# A nanobody against the sheet and chain ends of an acyl-CoA thioesterase

The surface covered here spans part of a β-sheet, both ends of the protein chain and the edges of nearby helices. It belongs to an acyl-CoA thioesterase from an Ignavibacteriota bacterium, and the binder is a 123-residue nanobody.

Target sequence: MYSVEYKVMFSDTDPGGIMFFANYFKIAHFAYEQFFASFNLKKNYFQNDEFVIPIINSNGDFKAPVKFGDTIICGVFVEKIGTTSFTLNYELLVNDRIAAEIKTTHVFVKKSDFKKAELPEDLKECLKQHSI

Starting nanobody: QVQLVESGGGLVQAGGSLRLSCAASGATFSSYVMTWFRQAPGKEREFVAAVSSSGRFTTYLPSVKGRFTISRDNAKNTVYLQMSSLKPEDTAVYYCGGGAIGDARKPSDIDYWGQGTQVTVSS

Here is the predicted structure of the unmutated complex.
Amino acid sequence: MYSVEYKVMFSDTDPGGIMFFANYFKIAHFAYEQFFASFNLKKNYFQNDEFVIPIINSNGDFKAPVKFGDTIICGVFVEKIGTTSFTLNYELLVNDRIAAEIKTTHVFVKKSDFKKAELPEDLKECLKQHSI
Amino acid sequence: QVQLVESGGGLVQAGGSLRLSCAASGATFSSYVMTWFRQAPGKEREFVAAVSSSGRFTTYLPSVKGRFTISRDNAKNTVYLQMSSLKPEDTAVYYCGGGAIGDARKPSDIDYWGQGTQVTVSS
Repeated sequence: MYSVEYKVMFSDTDPGGIMFFANYFKIAHFAYEQFFASFNLKKNYFQNDEFVIPIINSNGDFKAPVKFGDTIICGVFVEKIGTTSFTLNYELLVNDRIAAEIKTTHVFVKKSDFKKAELPEDLKECLKQHSI
Repeated sequence: QVQLVESGGGLVQAGGSLRLSCAASGATFSSYVMTWFRQAPGKEREFVAAVSSSGRFTTYLPSVKGRFTISRDNAKNTVYLQMSSLKPEDTAVYYCGGGAIGDARKPSDIDYWGQGTQVTVSS
């Protein structure tokens, strides 16, 4: 389990002063990037000439309003590790309550032929250490 | 200031069961990922299990998965470790921990520690 803090900015909110729903996914992706950085792997899986990791599915469940100036704690959890894919869950907490739950499914793809490829062993090992 | 107090340790025969409890006081419990670690004599503190702030997500040391169950009751500010099919190699001092940020499996990212409870599994 890996967790990050995010302070809600004015630009994250709609005219009613409440988090615009799309920004929950942006904040989850921020947590995902920090999660991968925590592995301390030599290869940068976000920026390289060999691979991409597109998100092929996402889901959001929005349980409570989030306001400008709130502090979100976003927990990242590995739900599933497949041969070419993995699924992450995110819990976004504000003031001890779940404000949102996010899920993303990621696929490992070679740039050379644009086809699914097996997860690299170094990445898979790190994901397994954080599996549900 | 958060205080964590473990209980429920003891002596049990191999194949037996124990339920550890960790009571928290002094701060908001539901903000933390709660963990169990263990330390056998002459070894470093080892991650055992973690439960998310909501209680929805759990993770386990591979050698205990399927035998141990972590859970929490946020209304009681208590985290539990139900241990079954106990083996002599499970003998250790078990520590409750809580952390808000970072990797719950790393002792350095744990903000608060209990004093520990002894579990001894006889063969």

Every structure and every effect on binding described here comes from computation, with nothing measured. Residues are numbered sequentially along each chain, without an antibody numbering scheme. Each round makes one substitution in the incumbent, the best design so far, which stays in place unless the variant outranks it.

## CDR2 across the sheet

What does T58A do to the starting design? The binder's T58 only grazes target M1, S131 and I132.

The variant ranks about level and is not kept. Alanine still brushes M1 and I132, and a side chain so marginal probably has little to lose.

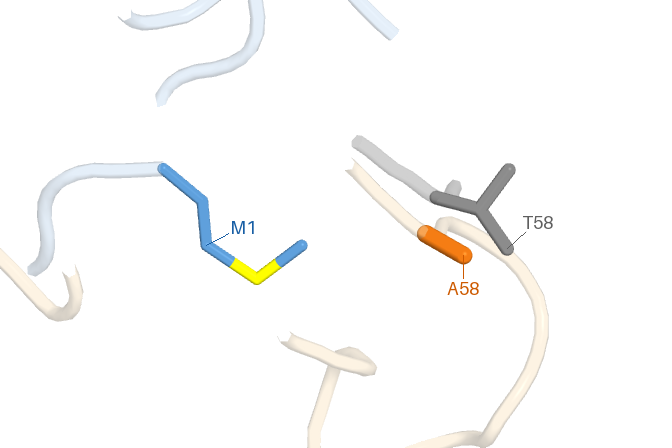
T58A near target M1, with the old side chain in gray, the new one in orange and target residues in blue. Here and below, any dashes link polar atoms that lie close in one sampled model; the text counts only contacts that most of the models share.

How does F57A fare? The binder's F57 lies against target F77, N89, E91 and I132.

It is predicted to weaken binding. Alanine reaches only F77, and binder A50 loses touch with target M1. A methyl group likely leaves bare much of the surface the ring covered.

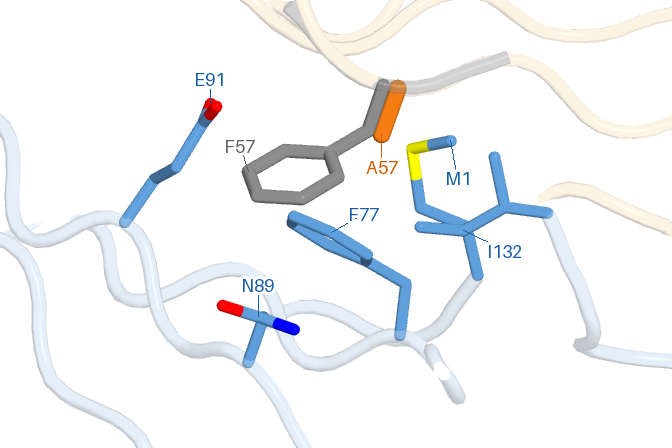
F57A with target M1, F77, N89, E91 and I132.

What follows from T59S? The binder's T59 rests on target M1 and hydrogen-bonds to the backbone of S131.

The ranking hardly moves, and threonine stays. Serine merely skims target M1, Q129 and S131, which suggests that threonine's contacts are not essential.

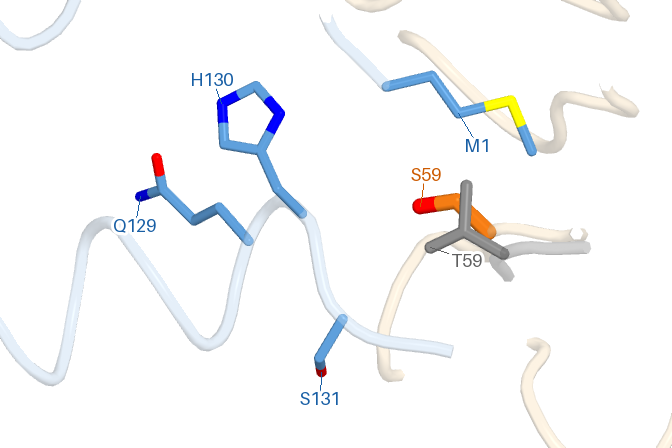
T59S with target M1, Q129, H130 and S131.

What is the effect of S52L, where the binder's serine sits against target M1 and F77?

The variant is far inferior by the score. Leucine keeps those neighbors and adds target E91, but binder A50 leaves target M1, F57 leaves target N89, and R56 ends up near the like charge of target K63. The larger side chain probably crowds a tight space and displaces the loop.

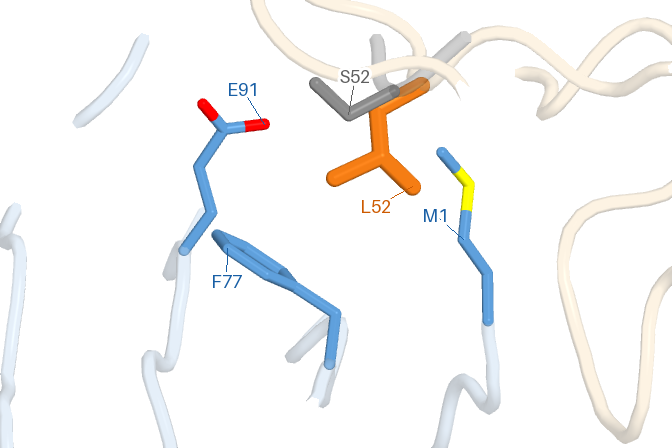
S52L with target M1, F77 and E91.

## The loops around the target's first strand

How does I101P compare? In CDR3, the binder's I101 contacts target V4, E5 and I73.

It ranks lower. Proline retains V4 and E5 but does not reach I73. It may fit this surface less well, and it also constrains the backbone beside binder G102, which pairs with target S3.

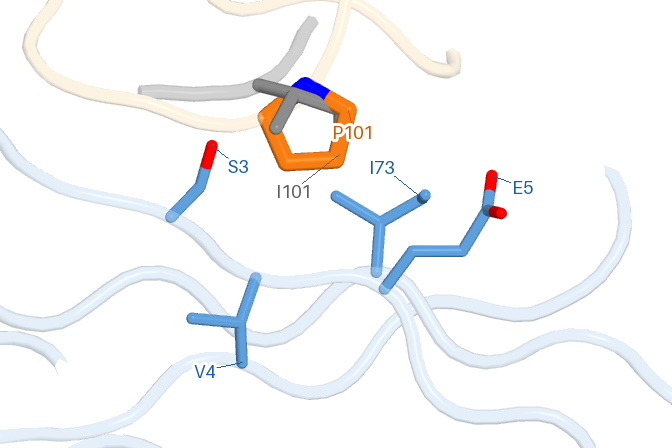
I101P with target S3, V4, E5 and I73.

What comes of S53R? The binder's S53, in CDR2, makes only glancing contact with target E91 and L93.

This substitution is expected to help, and the variant becomes the incumbent. Arginine hydrogen-bonds to target S3 and lies along L93. Its long aliphatic stem and polar tip seem to use surface that serine could not reach, outweighing small contact losses elsewhere.

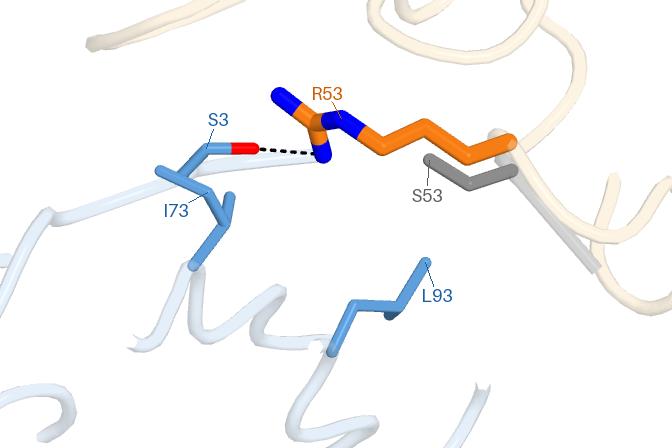
S53R with target S3, I73 and L93.

With R53 in place, what does V33T do? The binder's V33, in CDR1, leans on target M1.

No real change in binding is predicted, so valine remains. Threonine has nearly the same shape and preserves the contact, and its hydroxyl is apparently tolerated.

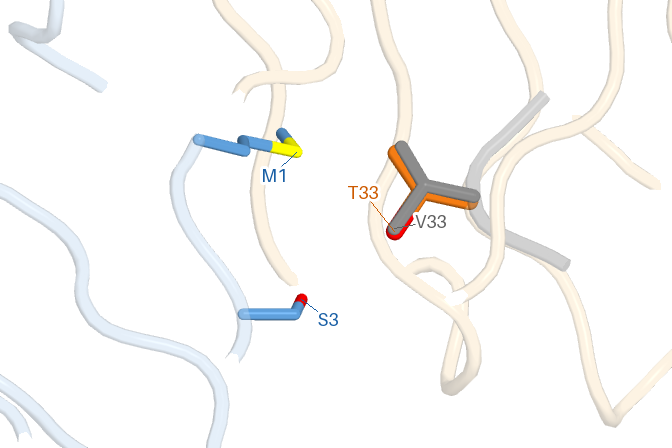
V33T with target M1 and S3.

Where does I101Y rank? In this incumbent, the binder's I101 touches target V4 and E5.

It is inferior by the score. Tyrosine hydrogen-bonds to E5 and reaches I73, but gives up V4. Taken with the proline result, this suggests that the branched aliphatic shape of isoleucine suits the site better than either ring.

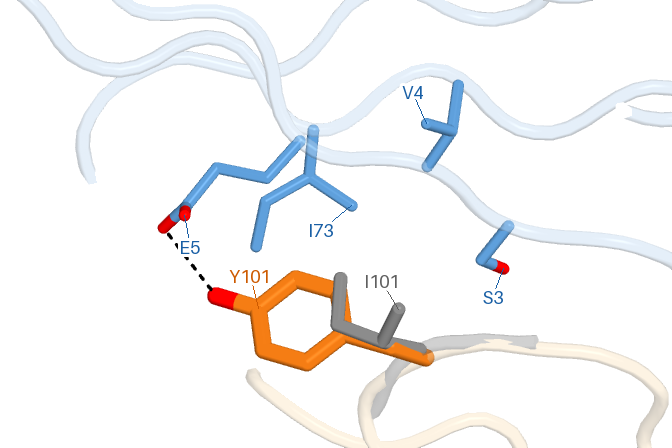
I101Y with target S3, V4, E5 and I73.

## CDR2 near the target's chain ends

What happens with V51I, at a binder position that scarcely meets target M1?

The two designs rank about equally, and the incumbent stands. Isoleucine is just as peripheral, so its extra carbon seems to add nothing to the interface.

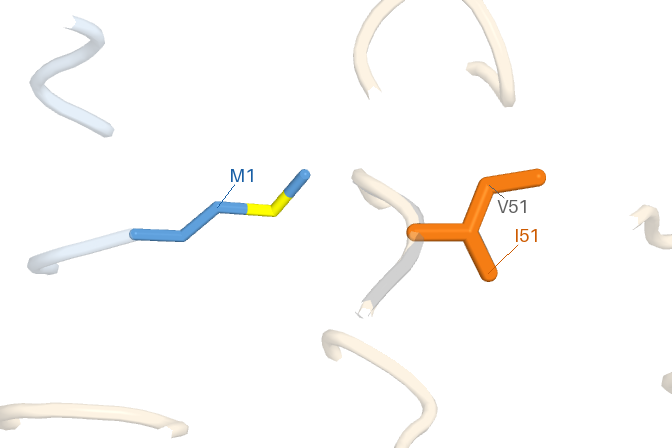
V51I near target M1.

How does T59K fare? The binder's T59 now nestles against target M1, S131 and I132.

It is expected to hurt. Lysine hydrogen-bonds to the backbones of target K128 and S131 but loses the close packing. In CDR3, binder D103 also lets go of target Y2 and its bond to H130, and K106 loses a bond to the backbone of target S38. Since serine is tolerated here, the likely problem is a long, charged side chain unsettling its surroundings.

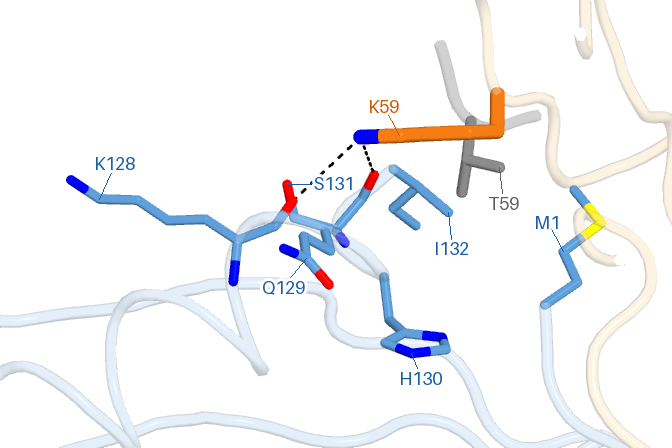
T59K with target M1 and K128 through I132.

What does T58L bring? The binder's T58 still sits at the fringe of target M1, S131 and I132.

It makes no appreciable difference to the ranking and is set aside. Leucine touches the same residues just as lightly. With alanine also neutral, this position appears indifferent to size.

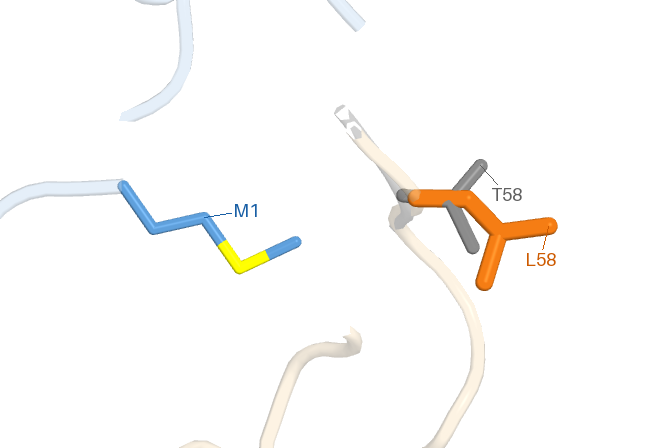
T58L near target M1.

## CDR3 by the helices and CDR2 on the sheet

What is the result of D103R? The binder's D103 lies against target Y2 and hydrogen-bonds to H130.

The variant ranks far lower. Its placement on the target is too uncertain for new contacts to be described. Reversing the charge and lengthening the side chain plausibly disrupts a snug polar site.

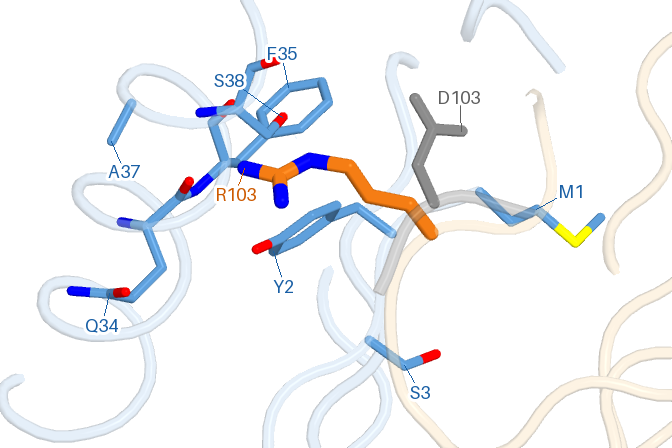
D103R laid onto the incumbent's pose, with target M1, Y2, S3, F35 and S38.

What about F57I, which replaces the binder's ring over target F77, N89, E91 and I132?

Binding is predicted to weaken. Isoleucine touches target M1 and F77 but misses N89, E91 and I132, while binder S52 comes away from target F77. Hydrophobicity alone does not seem enough to replace a broad, flat ring.

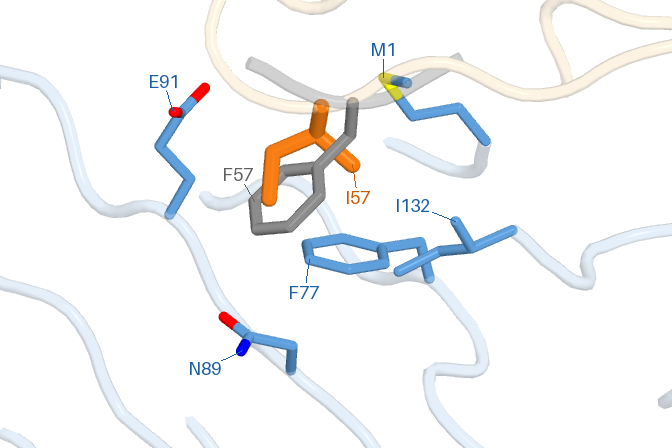
F57I with target M1, F77, N89, E91 and I132.

How does D103L compare, given the binder aspartate's contact with target Y2 and its hydrogen bond to H130?

It ranks lower than the incumbent. Leucine fits against target Y2, S38 and H130 but cannot form the hydrogen bond, and binder K106 loses its bond to target S38. Both replacements at this position point to a preference for a short, polar acceptor.

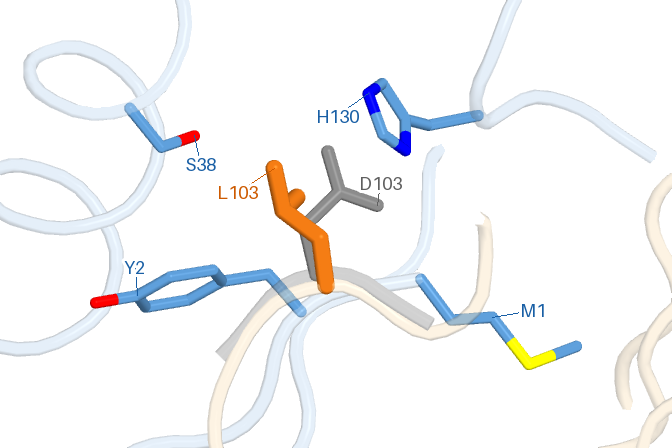
D103L with target M1, Y2, S38 and H130.

What does F57L do at the binder position that covers target F77, N89, E91 and I132?

This variant is inferior by the score. Leucine holds F77 and E91 but lacks N89 and I132, and contacts gained by neighboring binder residues do not make up the difference. Like alanine and isoleucine, it probably cannot span the patch.

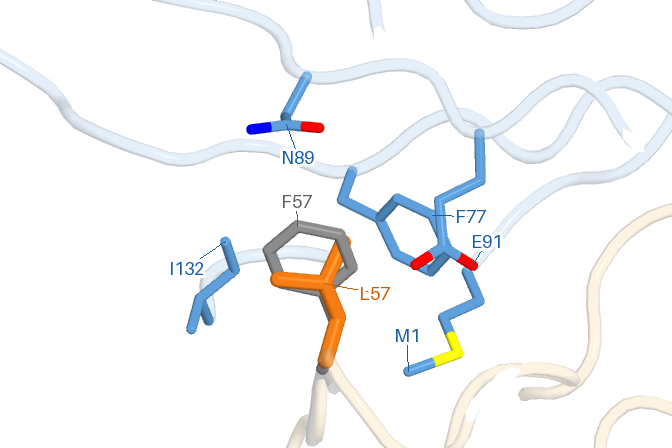
F57L with target M1, F77, N89, E91 and I132.

And F57Y, made at the same binder ring over target F77, N89, E91 and I132?

It is predicted to strengthen binding and joins R53 in the new incumbent. Tyrosine keeps the contacts with F77, E91 and I132 and hydrogen-bonds to N89. The ring likely preserves the coverage while its hydroxyl gives a polar neighbor a partner.

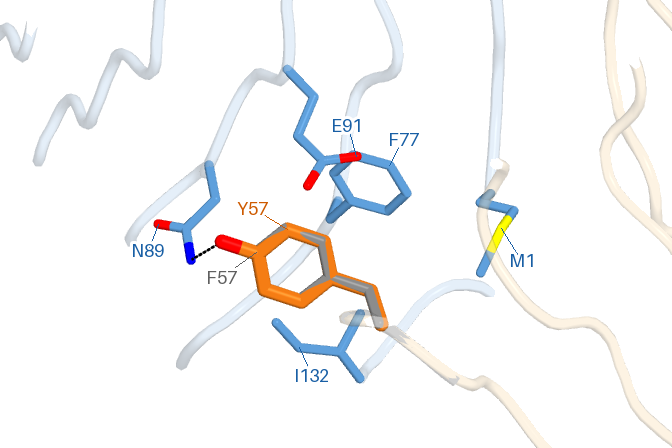
F57Y with target M1, F77, N89, E91 and I132.

## The rim of the interface

What follows from R105L? In CDR3, the binder's R105 lies along target Q129 and H130 and hydrogen-bonds to the Q129 backbone.

The variant is superior by the score, so L105 is carried forward. Leucine keeps both packing contacts without the hydrogen bond, while binder T59 trades its contact with target I132 for a bond to the S131 backbone. These changes do not clearly explain the gain, though a compact, uncharged side chain may cost less to settle against this helix.

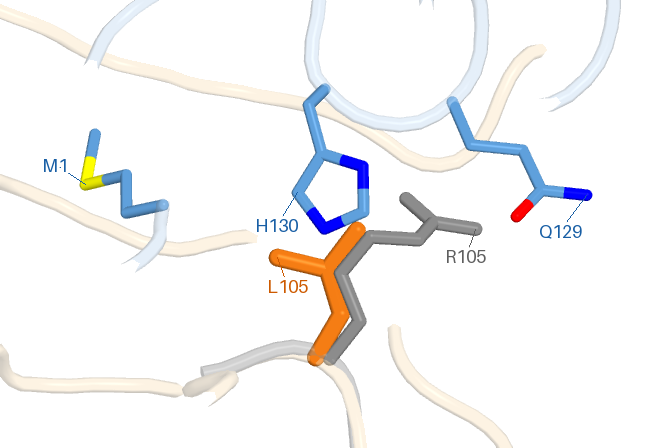
R105L with target M1, Q129 and H130.

How does S30Y fare? The binder's S30, in CDR1, touches target D96 and hydrogen-bonds to it.

It ranks about the same, and serine is retained. Tyrosine loses the bond but lies against target L93 and D96, so the added packing may roughly offset the loss.

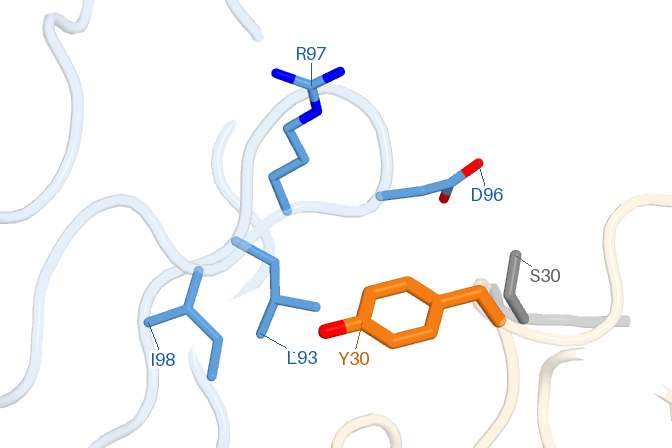
S30Y with target L93, D96, R97 and I98.

## The resulting complex

The best design overall carries S53R + F57Y + R105L. It ranks far higher than the starting nanobody, and its interface is predicted with confidence.

Final nanobody: QVQLVESGGGLVQAGGSLRLSCAASGATFSSYVMTWFRQAPGKEREFVAAVSRSGRYTTYLPSVKGRFTISRDNAKNTVYLQMSSLKPEDTAVYYCGGGAIGDALKPSDIDYWGQGTQVTVSS

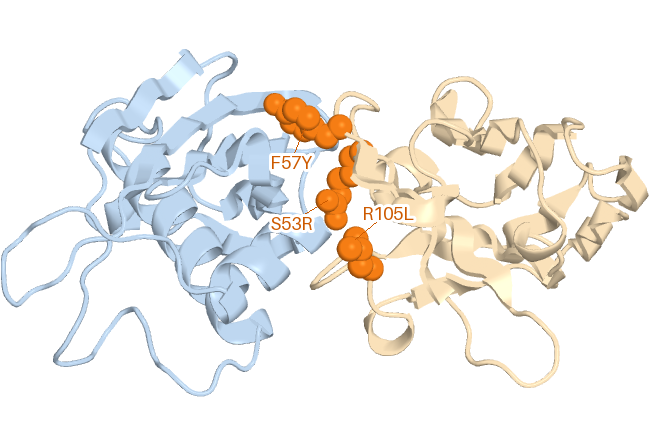
The whole final complex, with the target in pale blue, the binder in pale orange and the side chains that differ from the start as orange spheres.

## What this target wants from a binder

On the sheet, the predictions favor an aromatic residue at binder position 57, with tyrosine best at covering target F77 and I132 while bonding to N89. They favor a small serine at 52 and an arginine at 53 that reaches target S3 and L93. Binder S54 bonds to target E91 and R56 forms a salt bridge with target E101, though neither is tested by substitution.

In CDR3, binder G102 and A104 form backbone hydrogen bonds with target S3 and M1. Around that pairing, the predictions favor isoleucine at 101 against target V4 and E5, aspartate at 103 bonded to target H130, and leucine at 105 against target Q129 and H130.

Binder positions 30, 33, 51 and 58 tolerate the substitutions tried without gaining from them, and 59 accepts serine as well as threonine. The predictions argue most strongly against leucine at 52 and arginine at 103. They also disfavor aliphatic residues at 57, lysine at 59, proline or tyrosine at 101 and leucine at 103, even when the new side chain adds a contact of its own.